Improving a minibinder against limonene-1,2-epoxide hydrolase

The target, limonene-1,2-epoxide hydrolase from Sphingomonadales: MSQLTARQVVEAFFSDWETGFVGSFEKWIAEDAVWQNTGMPDVAGKPAIMEHLRKYNDITNMPYGRVEMINIMSEGDTVLTERIDHLWGEGPERHSVKIMGALQARDGKIVRYSDYLDIRAFEPEKFEDA

The starting minibinder, 64 residues long: MSRPGTKTISAKDLRYVLRKTKDEMLKGLIRQLLDAAGGAPNVTMPSIHAKVILHELDEIEAAE

Predicted complex (target, then binder):
Amino acid sequence: MSQLTARQVVEAFFSDWETGFVGSFEKWIAEDAVWQNTGMPDVAGKPAIMEHLRKYNDITNMPYGRVEMINIMSEGDTVLTERIDHLWGEGPERHSVKIMGALQARDGKIVRYSDYLDIRAFEPEKFEDA
Amino acid sequence: MSRPGTKTISAKDLRYVLRKTKDEMLKGLIRQLLDAAGGAPNVTMPSIHAKVILHELDEIEAAE
């Protein structure tokens, strides 16, 4: 009766980033989940996902995030998002990135998490000749 | 207009890491950065990406 919808699962997953990505992924990612980022191979399975996340969290020192949701739509198990992710940690550095995401949730857990970045909106300075 | 939270890594260093790393995720990131740079000798990127790349460079050099 009070089973979470896919949208509710995704929103809770994103909300928990404010207290840490690692804790949120541990709580909401399914054992057989697939995590995908633009131009990178899929990371399949929760153990591999958590290993990658912990490593990169440690390197970047930005373990917290907040989602600025622009548009969210869902049907069935699928949730589509247009959002800006804001990342921070204990240091002064901040990172914000616009993302189009496609997620699937089943039985209260995320089974697929795909993030797509607009590379043209973020472009390295090609002609930086300092 | 410069953006806070960016860093510049030479294309030579990016290609070196691309050739040496065994991290397939990092290869995907570096390829995208080099493609976007269009042959520029220095590539500016968000600091979050630079941290990962420079960490890997350090690991490669420590392993010899």
């Amino acid at each position: 009766m009070s089973q979470l919808t896919a949208r509710q699962v995704v929103e809770a997953f994103f909300s928990d980033w404010e207290t840490g990505f690692v804790g949120s992924f541990e709580k909401w990612i399914a054992e057989d989940a697939v995590w995908q980022n633009t131009g990178m191979p899929d990371v399949a399975g929760k153990p591999a996902i958590m290993e990658h996340l912990r490593k990169y969290n440690d390197i970047t020192n930005m373990p917290y995030g907040r989602v600025e949701m622009i548009n969210i739509m869902s049907e069935g198990d699928t949730v589509l998002t247009e959002r800006i992710d804001h990342l921070w940690g204990e240091g002064p550095e901040r990172h914000s990135v616009k993302i189009m995401g496609a997620l699937q949730a089943r039985d209260g857990k995320i089974v697929r998490y795909s993030d797509y970045l607009d590379i043209r909106a973020f472009e390295p300075e090609k002609f930086e000749d300092a | 207009m410069s953006r806070p939270g960016t860093k510049t890594i030479s294309a030579k260093d990016l290609r070196y890491v691309l050739r040496k790393t065994k991290d397939e995720m990092l290869k995907g990131l570096i390829r995208q950065l080099l493609d976007a740079a269009g042959g520029a000798p220095n590539v500016t990127m968000p600091s979050i990406h630079a941290k990962v790349i420079l960490h890997e460079l350090d690991e490669i050099e420590a392993a010899e």

The site includes a target loop bearing Met40, Pro41 and Val43, and a helical stretch from His52 to Thr60. It also takes in Glu93, the strand residue His95, and a loop carrying Ile119 and Phe122. The binder meets these mainly with its second and third helices. Every structure and binding effect described here is computed, not measured. Each step makes one or more replacements in the parent, the best design so far.

In the Pro46Ile variant, the binder's predicted hold on the target is far weaker. In the parent, this strand proline rests against the target's His95 and Phe122, just before the third helix begins. The variant has no reliable pose, so its contacts cannot be read, but the compact, rigid ring may help shape this junction.

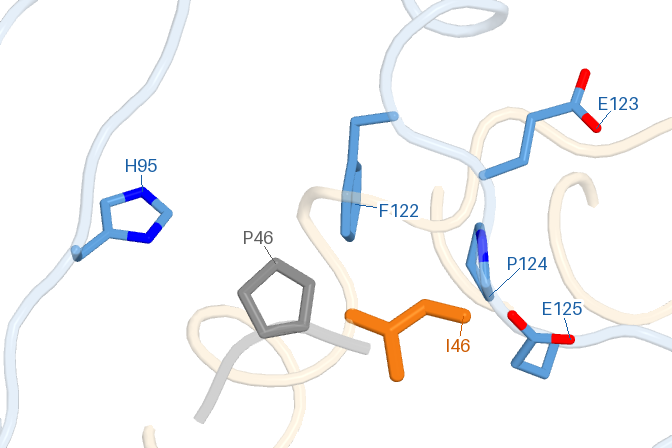
Pro46Ile overlaid on the parent's pose near target His95 and Phe122, with the old side chain gray, the new one orange and target residues blue. These views use one predicted model apiece and draw its polar contacts as dashes; the text follows the consensus of the predictions, so the two can differ.

As a variant of the parent, His49Trp is predicted to bind about equally well. The third-helix histidine has no stable contact, whereas tryptophan lies against target Ile119 and hydrogen-bonds to its backbone. Binder Arg3 also reaches target Phe122. The added contacts bring no evident benefit, and the parent stays.

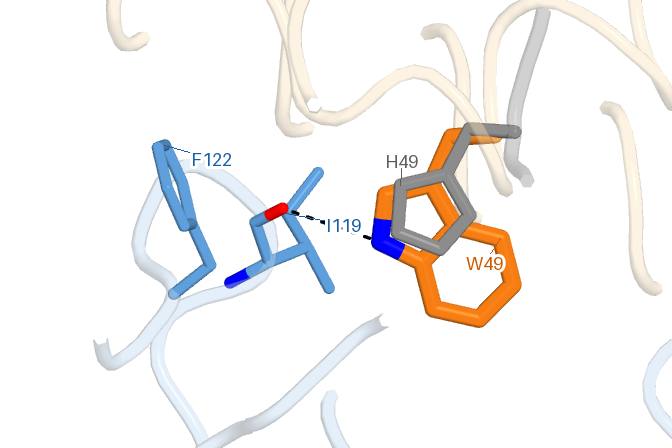
His49Trp with target Ile119 and Phe122.

The Val43Ile + Thr44Glu variant, modelled with the target, is much the same as a binder. Neither of these strand positions engages the target consistently before or after, which probably explains the tolerance. Binder Arg3 again meets target Phe122, and neither replacement is kept.

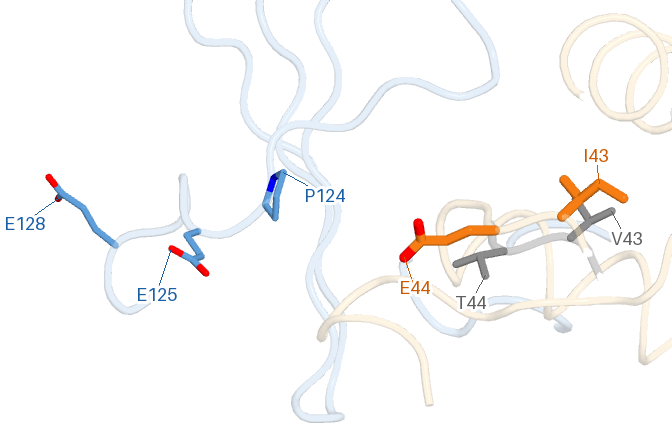
Val43Ile + Thr44Glu with target Pro124, Glu125 and Glu128.

With Pro46Gln + Ile48Thr, the predicted hold is weaker. Glutamine only grazes the target around Phe122, where proline sat firmly. In the third helix, the smaller, more polar threonine keeps target His95 but gives up Thr60. Either loss of packing could be responsible, and both replacements are dropped.

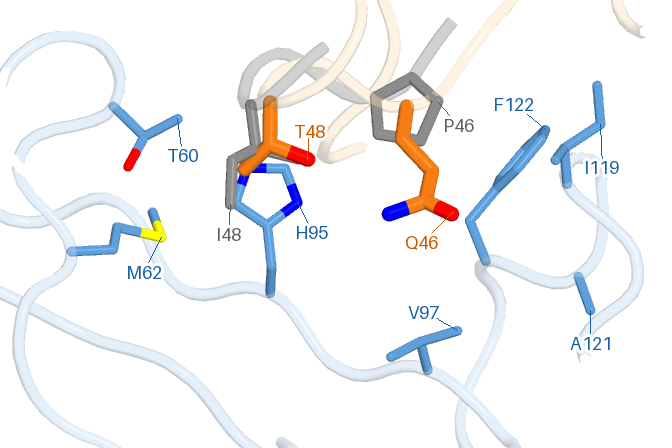
Pro46Gln + Ile48Thr with target Thr60, His95, Ile119 and Phe122.

Gly5Tyr is predicted to be a stronger binder than its parent. Glycine, in the binder's opening loop, hardly reaches target Glu93. Tyrosine lies along target Pro92, Glu93 and Arg94 and hydrogen-bonds to the Pro92 backbone. A broad ring with a polar tip seems well suited to this loop, and the variant becomes the parent.

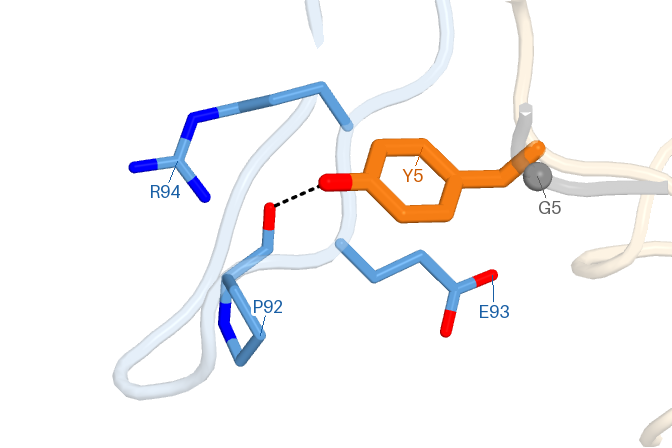
Gly5Tyr with target Pro92, Glu93 and Arg94.

Modelled in the complex, Ile48Phe binds about as well as the parent. Isoleucine here touches target Thr60, Met62 and His95, and phenylalanine extends that set to Leu87. The patch apparently accepts a larger hydrophobic group without rewarding it, so isoleucine stays.

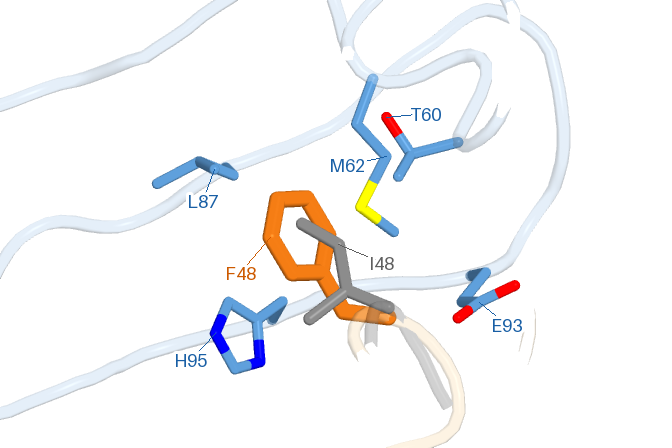
Ile48Phe with target Thr60, Met62, Leu87 and His95.

In the Met25Ile variant, the computed hold on the target is stronger. Both side chains reach from the second helix to target Met40, Pro41, Val43 and His52, so the contacts alone do not explain the gain. The branched, less flexible isoleucine may fit this largely nonpolar patch at a lower cost in lost motion. It is carried forward.

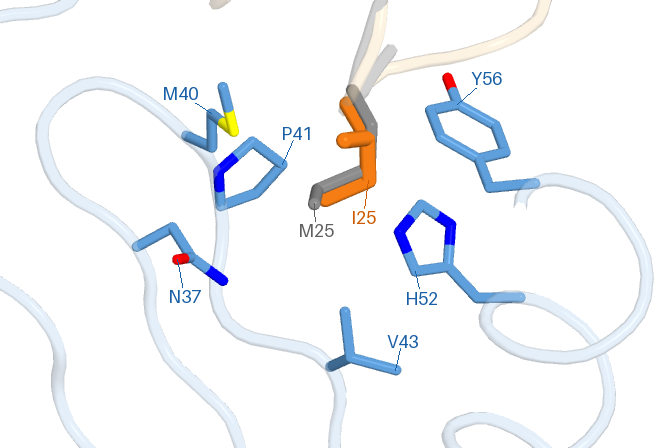
Met25Ile with target Met40, Pro41, Val43 and His52.

As a variant of this new parent, Ile25Phe + His55Glu is predicted to be a weaker binder. Phenylalanine keeps target Met40 and His52 and meets Tyr56, but loses Pro41 and Val43. Glutamate, in the third helix, lies against target Ile59 as histidine did, and binder Val52 now touches Ile59 too. An ill-fitting ring or a charge beside a hydrophobic residue could each be costly. The pair is set aside.

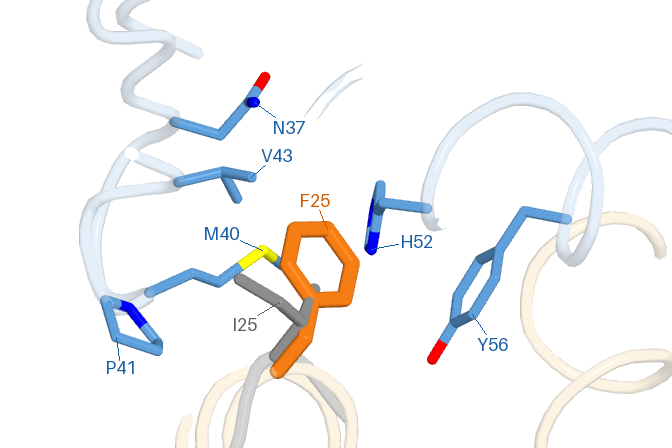
Ile25Phe with target Met40, Pro41, Val43, His52 and Tyr56.

The modelled Arg3Glu variant is about as effective as the parent. Neither side chain makes a lasting contact from the opening loop, which may be why even a charge reversal goes unnoticed. Arginine remains.

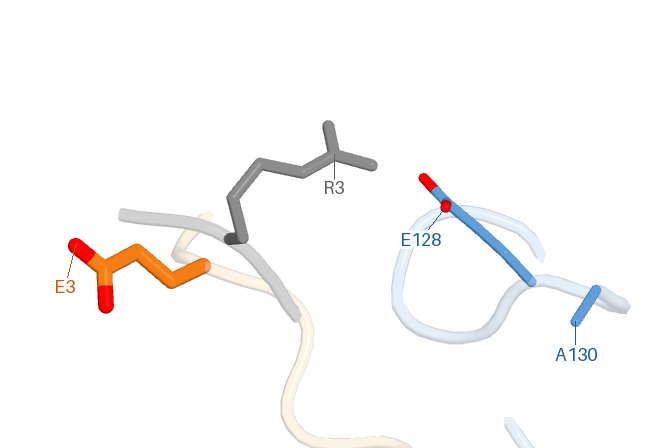
Arg3Glu with target Glu128 and Ala130.

With Tyr5Glu + Lys51Tyr, the predicted hold is far weaker. Position 5 loses its hydrogen bond to target Pro92 and brings a negative charge close to Glu93. In the third helix, Lys51 forms a salt bridge with that same Glu93, rests on target Thr60 and hydrogen-bonds to its backbone. Tyrosine in its place touches and hydrogen-bonds to Glu93, but supplies neither the charge nor the Thr60 contacts. Binder Ser47 also loses its bond to Glu93. Trading attraction for repulsion is a plausible cause, though the blame cannot be divided, and the parent stands.

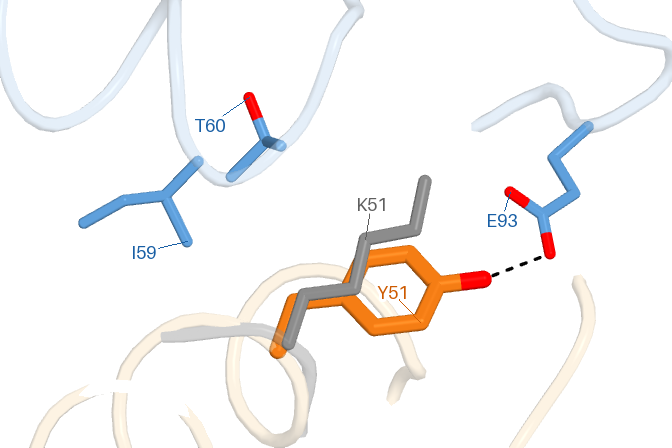
Lys51Tyr with target Ile59, Thr60 and Glu93.

Val52Phe is predicted to bind more weakly than the parent. Valine, in the third helix, sits against target Tyr56, and phenylalanine adds Ile59. The contacts do not account for the decline, although a rigid ring may be awkward between the two helices. It is not kept.

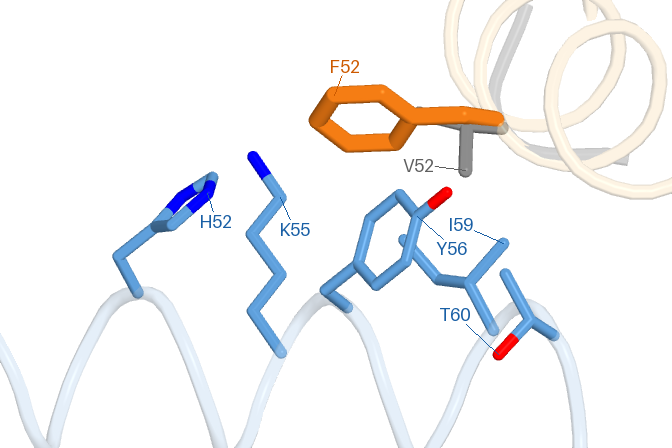
Val52Phe with target Tyr56, Ile59 and Thr60.

Modelled with the target, Arg3His is essentially no different as a binder. Histidine settles against target Phe122, where the parent's arginine has no regular partner. A contact from this probably mobile end seems worth little, and the parent is retained.

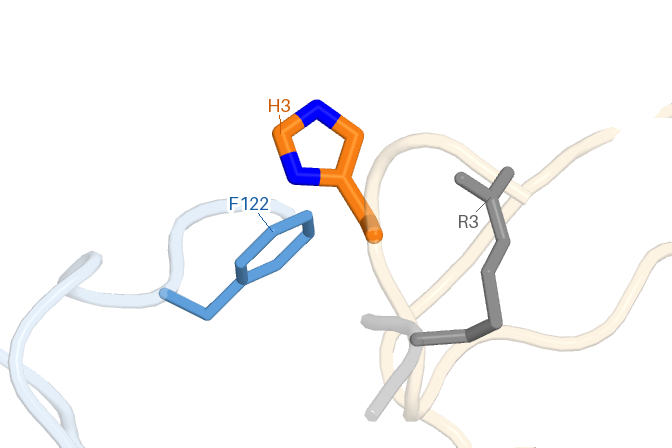
Arg3His beside target Phe122, with the parent overlaid on the variant's pose.

In the Ile25Glu variant, the predicted hold is far weaker. Glutamate still touches target Met40, Val43 and His52 but loses Pro41, and binder Pro46 comes away from target His95. The likely penalty is stripping water from a carboxylate to press it against a mostly nonpolar surface. Isoleucine stays.

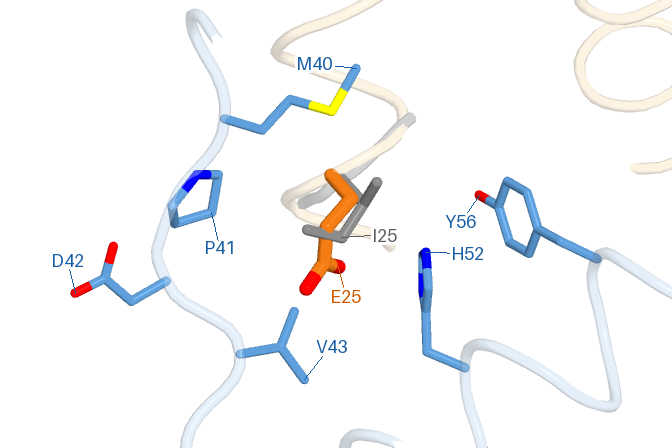
Ile25Glu with target Met40, Pro41, Val43 and His52.

As a variant of the parent, Ser47Asn + Val52Leu is predicted to be a stronger binder. At the start of the third helix, asparagine preserves serine's hydrogen bond to target Glu93 and also packs against it. Leucine extends valine's contact with target Tyr56 to Ile59 and Thr60, while binder Ile25 gains Tyr56. Leucine may offer reach without the bulk of a ring, but neither replacement is tested alone. Both pass into the new parent.

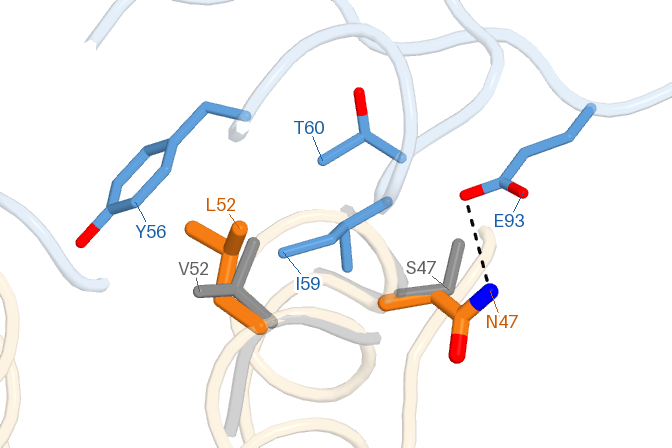
Ser47Asn + Val52Leu with target Tyr56, Ile59, Thr60 and Glu93.

The modelled Met1Asn variant binds much as the parent does. The first residue has no persistent contact in either form. Elsewhere, binder Leu33 and His49 lose contacts with target Ile119, and Pro46 with target Arg120, at no apparent cost. Methionine is retained.

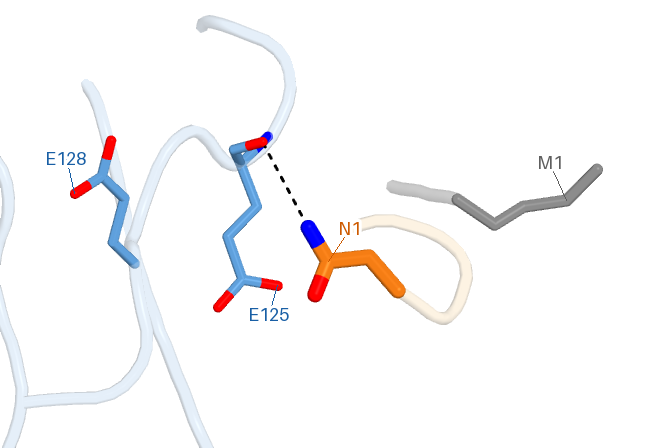
Met1Asn with target Glu125 and Glu128.

With Gln32Asn + Leu52Phe, the computed hold is far weaker. In the second helix, the shorter asparagine keeps glutamine's hydrogen bond to the target Thr38 backbone and its contact with Ile119. Phenylalanine keeps target Tyr56 and Ile59 but exchanges Thr60 for His52 and Lys55. Around target Tyr56, binder Ile48 gains a contact, Ile25 loses one, and Asp23 loses its hydrogen bond. The ring may be disturbing this region, consistent with Val52Phe, though asparagine could contribute. Neither is kept.

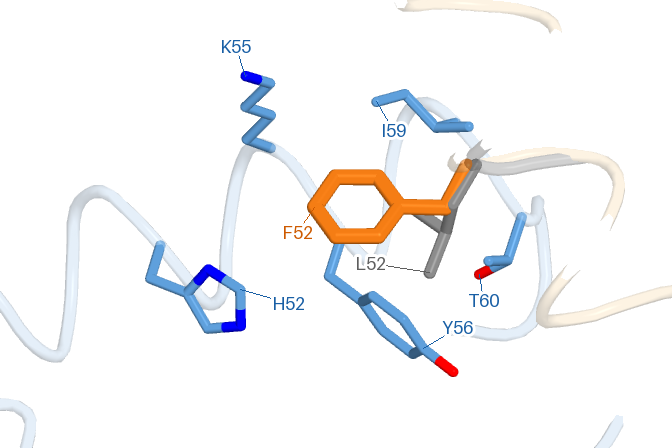
Leu52Phe with target His52, Lys55, Tyr56, Ile59 and Thr60.

Pro4Asp is predicted to be about as good a binder as the parent. Proline, in the opening loop, leans on target Phe122, whereas aspartate only brushes Pro124. That contact appears dispensable, but with nothing gained the parent stays.

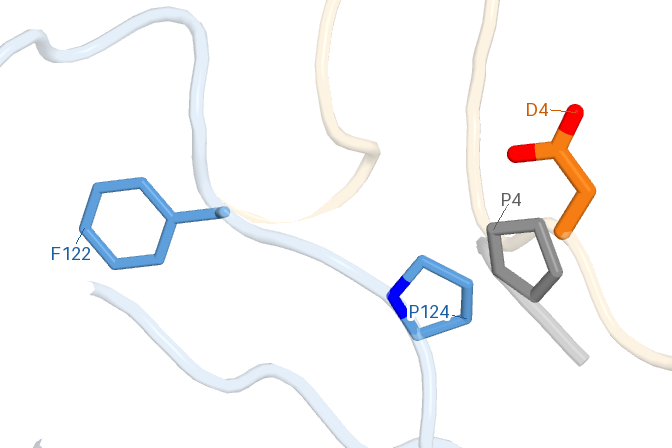
Pro4Asp with target Phe122 and Pro124.

Modelled in the complex, Leu26Ile is a weaker binder. The second-helix leucine just grazes target Tyr56, and isoleucine has no regular contact. Binder Glu24 gains target Pro41, but Ile25 loses target Val43 and Ile48 loses target Met62. The effect may be indirect, with the altered branching shifting how the binder's helices sit. Leucine is kept.

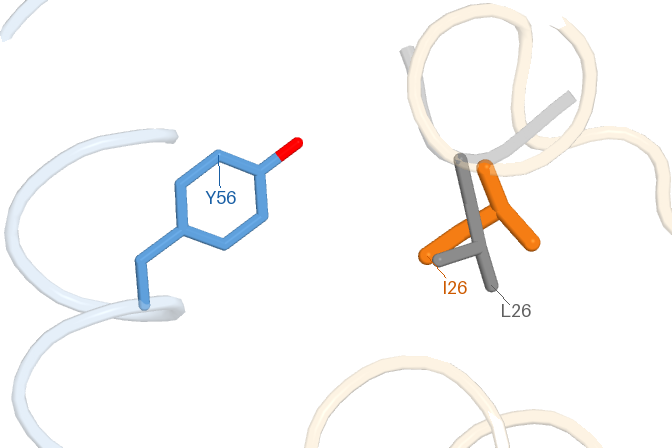
Leu26Ile with target Tyr56.

The best design overall carries Gly5Tyr + Met25Ile + Ser47Asn + Val52Leu. It is predicted to bind far better than the starting design, and its interface is modelled with confidence.

Its sequence: MSRPYTKTISAKDLRYVLRKTKDEILKGLIRQLLDAAGGAPNVTMPNIHAKLILHELDEIEAAE

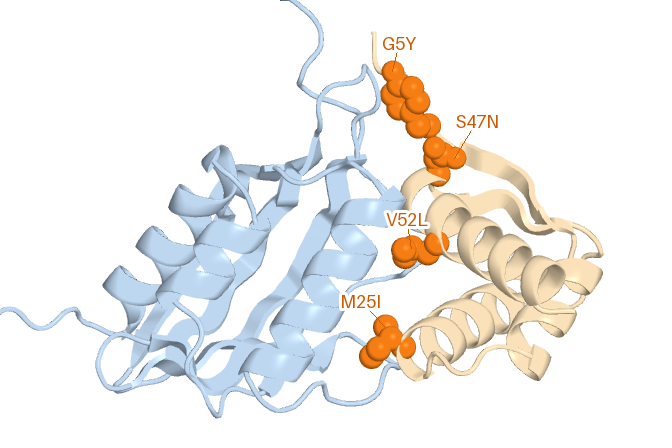
The whole final complex, with the target pale blue, the binder pale orange and side chains that differ from the start as orange spheres.

For this target, the predictions favor medium-sized aliphatic side chains at the hydrophobic contacts. Binder position 25 does best with isoleucine against target Met40, Pro41, Val43 and His52. Leucine at 52, introduced together with Asn47, spans target Tyr56, Ile59 and Thr60. Position 48 accepts isoleucine or phenylalanine near target Met62 and His95, while proline at 46 and leucine at 26 are best left in place.

Around target Glu93, the predictions favor Tyr5 along the loop, a hydrogen-bonding partner at 47 and a positive Lys51, although the lysine is never tested alone. The favored design also retains binder Asp23 against target Lys55 and Tyr56, and Gln32 against the target Thr38 backbone. The predictions argue against a negative charge at 25 or beside target Glu93, and against phenylalanine at 52. The replacements tried at binder positions 1, 3, 4, 43, 44 and 49 make little predicted difference, even when they add a contact.